Design review: a nanobody against YoeB

The target is a bacterial protein, the putative mRNA interferase YoeB. The site combines an N-terminal strand and a short loop with a helical surface that carries aromatic, aliphatic and polar side chains.

Target sequence: MKARFSALAWEDYEYWQQTDHKILRRINDLIADIQKHPTQGIGRPLPLREKLAGCWVRRISAEHRLVYCEMGGEVVLLQLRQHYRKPDHSTE

Starting nanobody sequence: QVQLVESGGGLVQAGGSLRLSCGASGTTVSEVNVGWYRQASGKQRELVASILPTGVIFYADSVKGRFTISRDNAKNTVYLQMNSLKPEDTAVYYCKASRITDSGTEDYWGQGTQVTVSS

Predicted structure:
Amino acid sequence: MKARFSALAWEDYEYWQQTDHKILRRINDLIADIQKHPTQGIGRPLPLREKLAGCWVRRISAEHRLVYCEMGGEVVLLQLRQHYRKPDHSTE
Amino acid sequence: QVQLVESGGGLVQAGGSLRLSCGASGTTVSEVNVGWYRQASGKQRELVASILPTGVIFYADSVKGRFTISRDNAKNTVYLQMNSLKPEDTAVYYCKASRITDSGTEDYWGQGTQVTVSS
């Protein structure tokens, strides 16, 4: 399945490129697994509810989560750092 | 001995198209993060688009819908298709490859190719 970064997810990805290569490799593994099976696999996938139906969370580490949504036949990565944050004014 | 060579730049009228190529040697483009950056005169270098080994893509807001990054593994080349060009797209365009290793990130840059968009 095709996947792309939102602006926030890309900022998080760049943060990890400069900060912690073990976490970056974990993120790369999670992304690859999401592309194979978006709702099952590593990182304990957990569906989000209500207005975020169709979005999922996977565990990067104790402190960090990978948030993504399936939209129009592709995966959009929303956040790769911290726990899930509510969208402010512009969610991609 | 990683080398990146950009090509395909030139002078084009606004609304026109160009396709940039980043040919790689000493590394495999499907195994590294590859990005296109640009630097306009007097400005800082900025990311335009990137593609990960898995095929995950990012575009800067300023180029979404107009530019497309792609990868040809058989030719070991990454492309940037640039459509609906504007004078604001005028810059030197650089290809960057980033290899992520156990000891850190290794970054490699090409020499750049000039894109000039006239009104």
């Amino acid at each position: 399945m095709k996947a792309r970064f939102s602006a926030l997810a890309w900022e998080d990805y760049e943060y990890w490129q400069q900060t912690d290569h073990k976490i970056l490799r974990r993120i790369n593994d999670l992304i690859a697994d999401i592309q194979k099976h978006p709702t099952q696999g590593i990182g304990r996938p957990l569906p989000l509810r209500e207005k975020l139906a169709g979005c999922w969370v996977r565990r990067i580490s104790a402190e960090h989560r990978l948030v993504y949504c399936e939209m129009g036949g592709e995966v959009v990565l929303l956040q790769l750092r911290q726990h899930y944050r509510k969208p402010d004014h512009s969610t991609e | 001995q990683v080398q990146l060579v950009e090509s395909g730049g030139g002078l084009v009228q606004a609304g026109g198209s160009l396709r940039l190529s980043c040919g790689a040697s000493g590394t495999t483009v499907s195994e590294v993060n590859v990005g296109w950056y640009r630097q306009a005169s007097g400005k800082q270098r900025e990311l335009v688009a990137s593609i990960l080994p898995t095929g995950v893509i990012f575009y800067a807001d300023s180029v979404k819908g107009r530019f497309t990054i792609s990868r040809d593994n058989a030719k070991n080349t990454v492309y940037l298709q640039m459509n609906s060009l504007k004078p604001e797209d005028t810059a030197v365009y650089y290809c960057k490859a980033s290899r992520i290793t156990d000891s850190g990130t290794e970054d490699y840059w090409g020499q750049g190719t000039q894109v000039t968009v006239s009104s």

Numbering is sequential along each chain and follows no antibody scheme. Every structure and outcome here is computed, a model's prediction of binding rather than a measurement.

At the start, binder I57 in CDR2 pairs its backbone with target A3 and F5, while binder L47, S50, L52 and F58 cover an aromatic patch formed by target F5, W10 and Y13. Binder N33 in CDR1 hydrogen-bonds to target Y13. In CDR3, binder I100 rests on target L24, and binder D102 forms a salt bridge with target R25.

Trial 1. The edit is P53V, and predicted binding worsens. Binder P53, in CDR2, has no stable contact with the target, and the valine variant cannot be placed reliably. No lost contact explains the result, though replacing proline may alter how this loop sits. The starting design remains the reference.

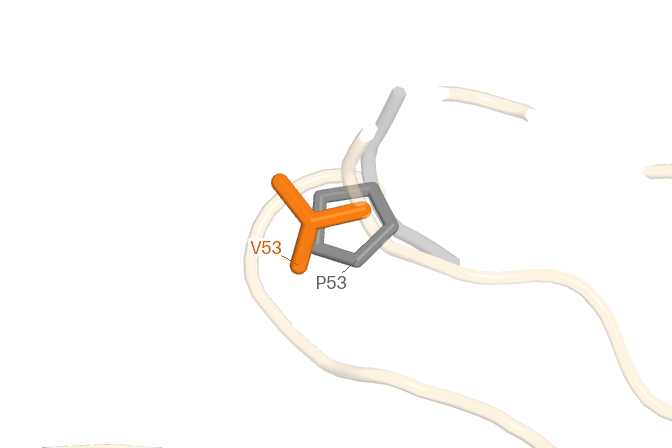
P53V, with the old side chain gray and the new one orange; target residues, blue in close-ups, are too distant to be drawn here. The close-ups each come from a single predicted structure, whose polar contacts are dashed; only those that persist from model to model count as bonds in the text.

Trial 2. The V56A variant's predicted affinity rises far above the reference's. Valine lies against target A3, R4 and F5, whereas alanine touches only A3, and binder T54 gains contact with target I31. A smaller side chain beside the paired backbones may let CDR2 settle more closely. V56A is carried forward.

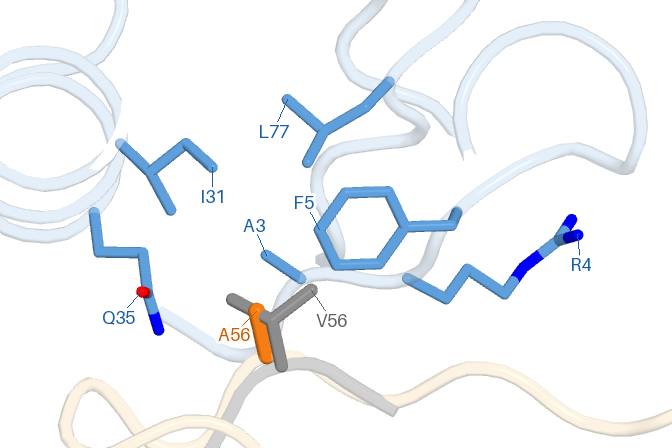
V56A beside target A3, R4, F5, I31, Q35 and L77.

Trial 3. Under T105V, the interface is expected to be neither stronger nor weaker. Threonine in CDR3 grazes target Q17 and H21, while valine rests against Q17. Exchanging a hydroxyl for a methyl brings no evident advantage on this polar surface, and the edit is not kept.

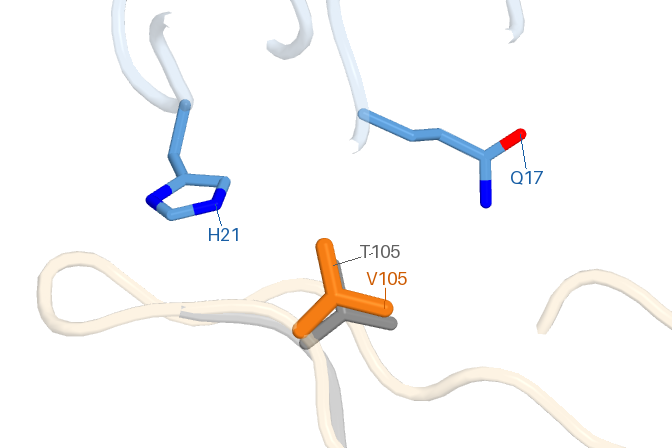
T105V with target Q17 and H21.

Trial 4. S50K amounts to a large predicted setback. The small binder serine sits against target W10, and with lysine no reliable binding arrangement emerges. A long, charged side chain probably fits poorly against the indole ring. Serine stays.

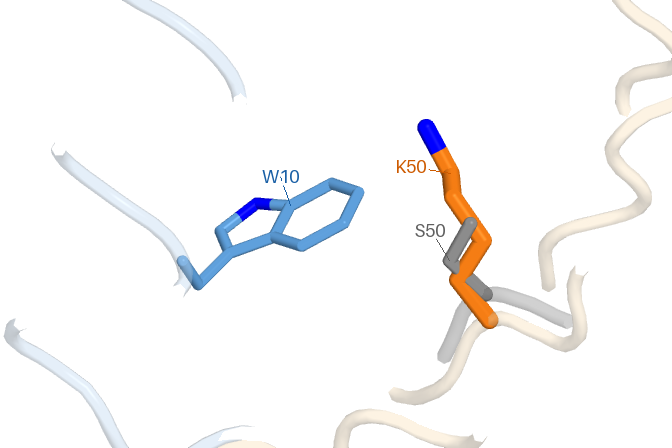
S50K next to target W10.

Trial 5. In silico, the F58H variant's affinity declines relative to the reference. Both rings contact target F5 and W10, so the partners are unchanged. The smaller, more polar histidine is presumably a poorer match for these aromatic side chains. Phenylalanine is retained.

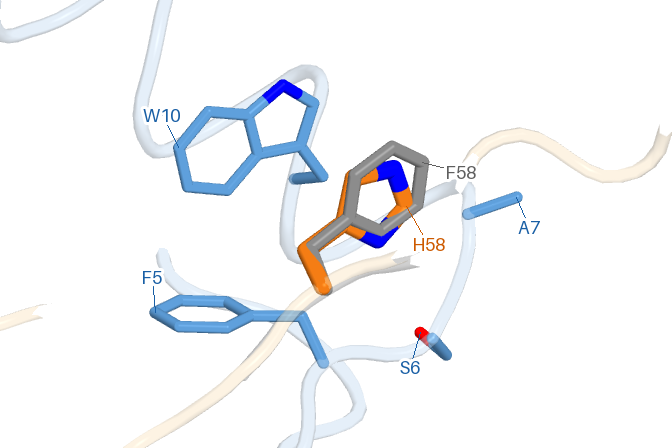
F58H with target F5, S6, A7 and W10.

Trial 6. With D102W, predicted binding worsens. The binder's salt bridge to target R25 gives way to a hydrogen bond from its backbone to target H21. The likely cost is the lost charge pairing, which a neutral indole cannot supply. The edit is dropped.

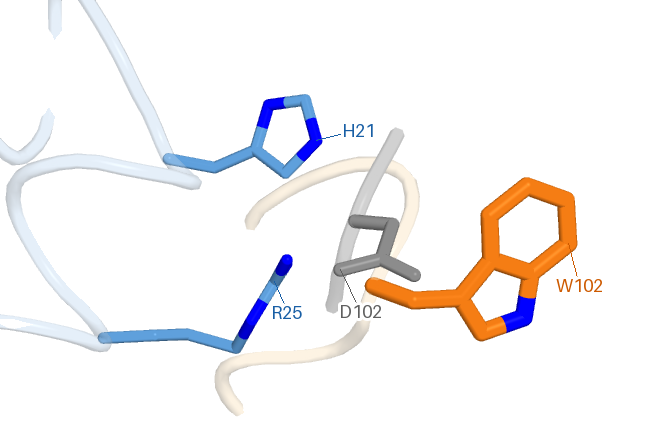
D102W near target H21 and R25.

Trial 7. The L52T variant's modelled affinity sinks below the reference's. Leucine touches target F5, W10 and Y13, but threonine misses W10. Binder N33 gains a hydrogen bond to target Q17, binder I100 reaches target H21, and binder T54 trades target I31 for N28. These gains apparently do not make up for poorer nonpolar coverage of the aromatic patch, and the reference stands.

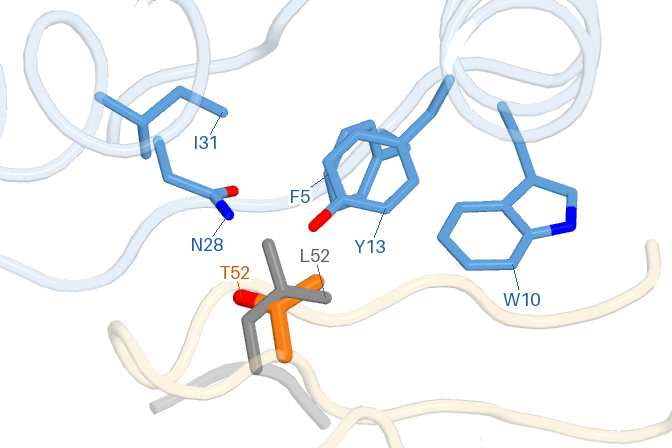
L52T among target F5, W10, Y13, N28 and I31.

Trial 8. Under L52F, the interface is predicted to become much weaker. Leucine spans target F5, W10 and Y13, while the phenylalanine variant has no dependable placement. Although an aromatic ring suits these neighbours chemically, it is probably too bulky for the space. The edit is discarded.

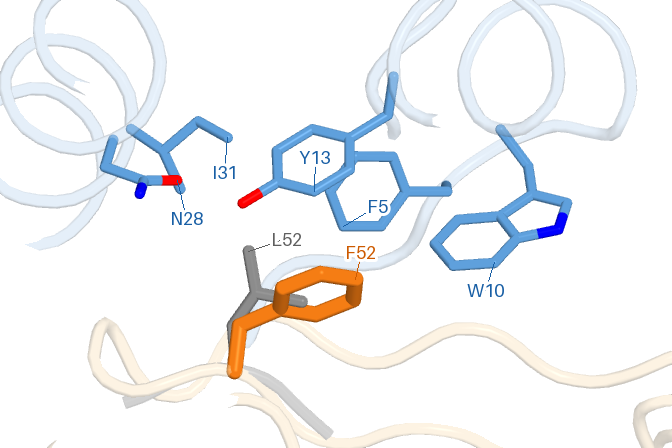
L52F with target F5, W10, Y13, N28 and I31.

Trial 9. G104R comes out as a neutral change in the predictions. Arginine, like glycine at this CDR3 position, only brushes target H21, and binder T54 loses contact with target I31. The added charge finds no partner, and the reference is unchanged.

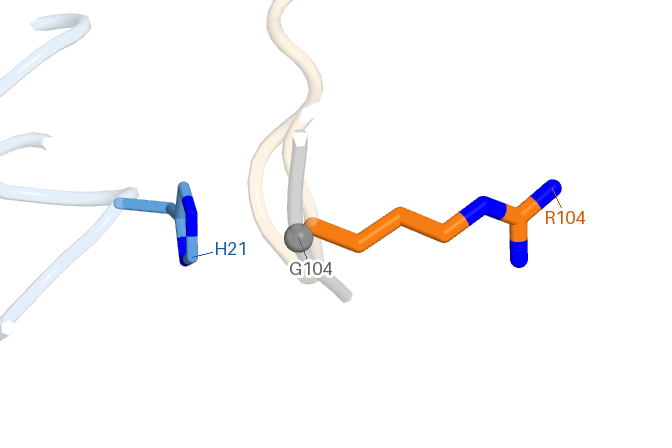
G104R beside target H21.

Trial 10. The L52D variant's computed affinity declines steeply from the reference's. With aspartate replacing the leucine that contacts target F5, W10 and Y13, the complex cannot be modelled with confidence. Burying a carboxylate among these rings would strip it of water without offering a countercharge, a plausible cause. The edit is rejected.

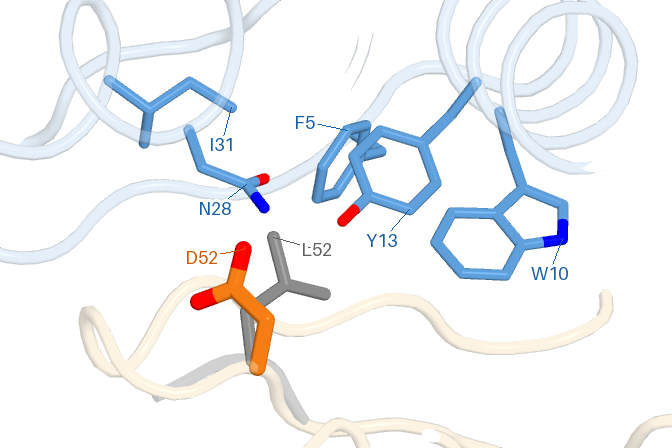
L52D, laid onto the earlier design's pose, with target F5, W10, Y13, N28 and I31.

Trial 11. The edit is L52V, and predicted binding improves. Valine keeps leucine's contacts with target F5, W10 and Y13. Binder N33 adds a hydrogen bond to target Q17, binder T54 meets target N28, and binder F58 meets target S6. A shorter side chain seems to let its neighbours approach, and the contrast with similarly shaped threonine suggests that it also needs to be nonpolar. The reference becomes L52V+V56A.

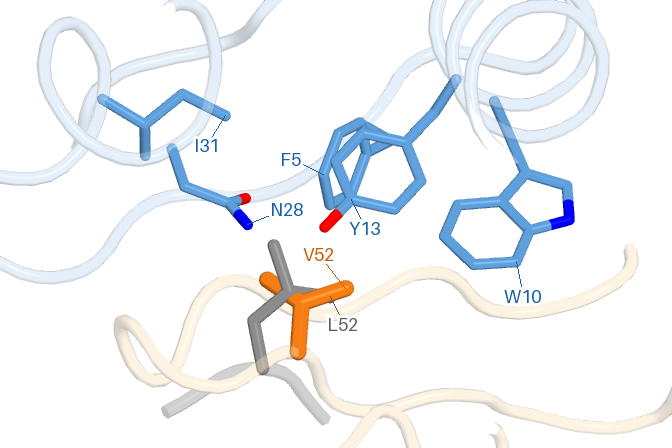
L52V among target F5, W10, Y13, N28 and I31.

Trial 12. Made on this new reference, the G104R variant stays about level in predicted affinity. Glycine has no consistent contact here, while the arginine's backbone hydrogen-bonds to target H21, as does that of binder T101. Binder I100 gains contact with target Q17, and binder F58 leaves target S6. The rearrangement yields no clear net benefit, so glycine stays.

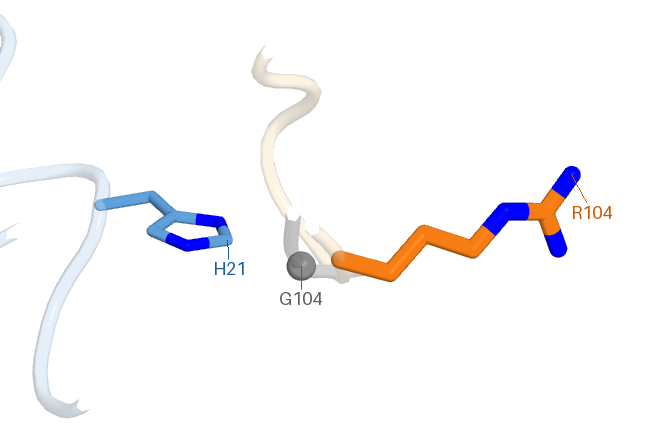
G104R with target H21.

Trial 13. Under P53V, now added to L52V+V56A, the modelled interface becomes stronger. Proline only skims target Y13, whereas valine lies against target N28. Binder I100 gains a backbone hydrogen bond to target R25 and leaves target H21, and binder F58 loses target S6. Binder K64 is also no longer near the like charge of target R4. The same edit did harm in trial 1, so its benefit appears to depend on the smaller residues at binder position 52, 56 or both. The reference becomes L52V+P53V+V56A.

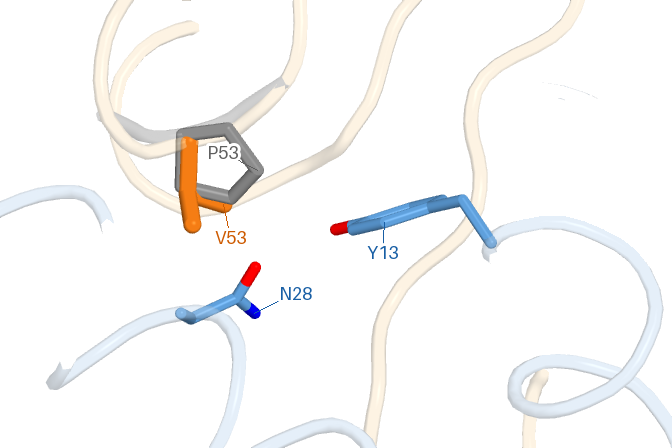
P53V with target Y13 and N28.

Trial 14. S98A is, by prediction, a neutral change. Serine and alanine at this CDR3 position both make only marginal contact with target Q17, suggesting that the hydroxyl contributes little. The edit is not adopted.

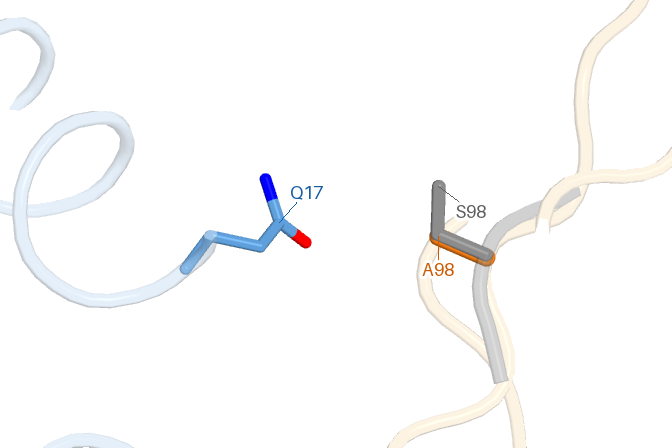
S98A near target Q17.

Trial 15. In silico, the T54N variant's affinity falls relative to the reference. Threonine fits against target N28, I31 and A32 and hydrogen-bonds to target Q35. Asparagine keeps the I31 and A32 contacts, but bonds to the backbone of target N28 and reaches Q35 through its own backbone. Binder I100 also loses its hydrogen bond to target R25. Compact threonine, with both a methyl and a hydroxyl, seems the better match for this helix and is retained.

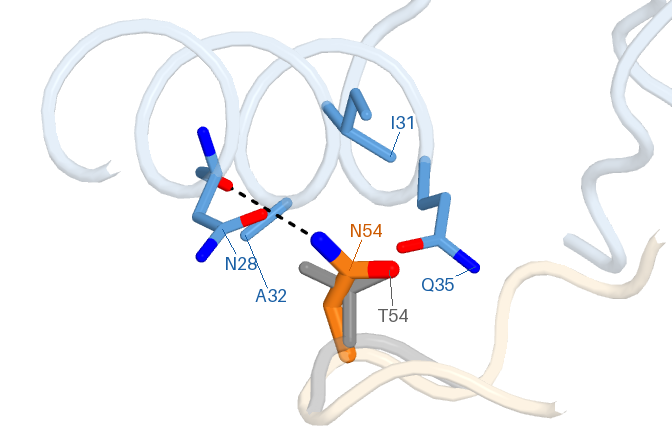
T54N beside target N28, I31, A32 and Q35.

Trial 16. With the reversion V52L, predicted binding worsens sharply. Leucine still contacts target F5, W10 and Y13, but the surroundings change. Binder V53 leaves target N28, binder N33 and T54 lose their respective hydrogen bonds to target Q17 and Q35, and binder K64 again approaches target R4. The longer side chain probably holds its neighbours off the target, which would also fit the outcome of P53V beside leucine in trial 1. Valine stays.

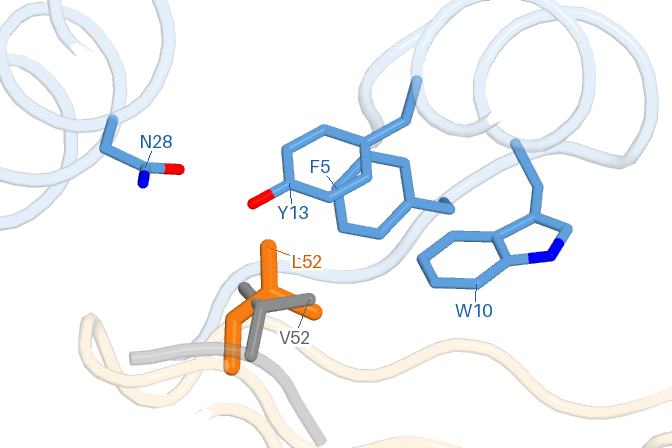
V52L with target F5, W10, Y13 and N28.

Trial 17. The I57L variant's expected affinity stays level with the reference's. Either residue forms backbone hydrogen bonds with the backbone of target A3 and F5, which likely explains why exchanging similar side chains matters little. Isoleucine is kept.

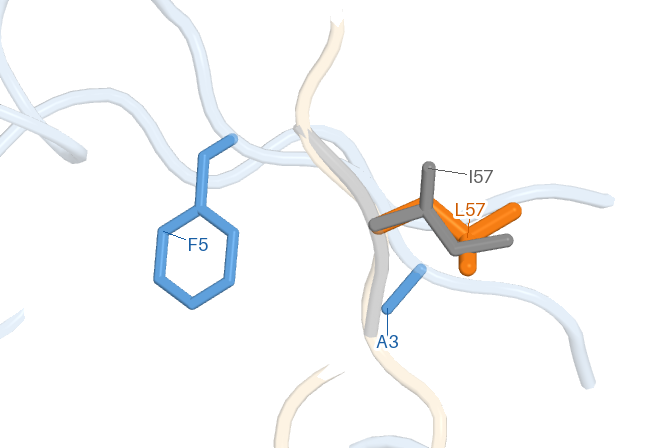
I57L alongside target A3 and F5.

Trial 18. Under T101S, the predicted interface is about as strong as before. Both CDR3 residues only graze target H21 and R25. Binder I100 loses its backbone hydrogen bond to target R25 without evident cost, so that bond alone seems minor. The reference is unchanged.

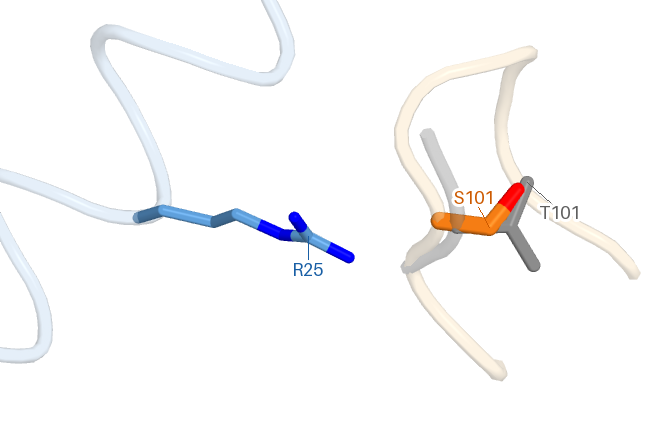
T101S near target R25.

The best design overall is L52V+P53V+V56A. It is predicted to bind far better than the start, and its interface is modelled with confidence.

Final sequence: QVQLVESGGGLVQAGGSLRLSCGASGTTVSEVNVGWYRQASGKQRELVASIVVTGAIFYADSVKGRFTISRDNAKNTVYLQMNSLKPEDTAVYYCKASRITDSGTEDYWGQGTQVTVSS

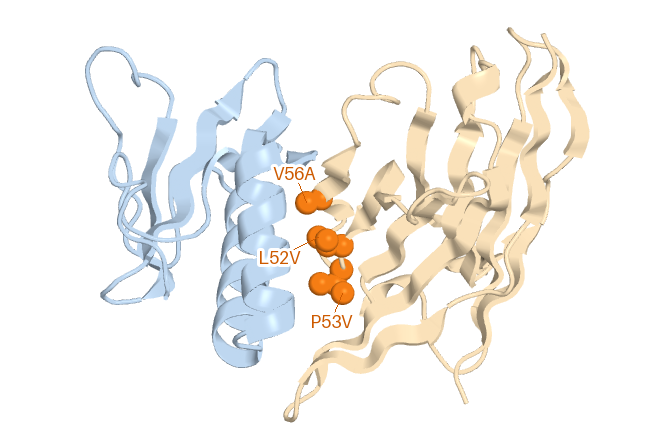
The whole final complex, with the target pale blue, the binder pale orange and the side chains of L52V+P53V+V56A as orange spheres.

The predictions favor a compact, largely nonpolar CDR2 against this target. Binder position 57 pairs its backbone with the target strand and accepts isoleucine or leucine, while adjacent position 56 does far better with alanine than valine. The patch of target F5, W10 and Y13 is best served, among the residues tried, by a small serine at binder position 50, valine at 52 and phenylalanine at 58. Valine at binder position 53 helps once 52 and 56 are trimmed, and threonine at 54 suits the target helix from N28 to Q35.

Around that core, the models favor an acidic residue at binder position 102 opposite target R25, and they place binder N33 in hydrogen bonds with target Y13 and Q17, although no edit tests N33. The edits tried at binder positions 98, 101, 104 and 105 make little difference. The predictions argue against lysine at 50, bulk or polarity at 52, asparagine at 54, a polar ring at 58 and giving up the salt bridge at 102.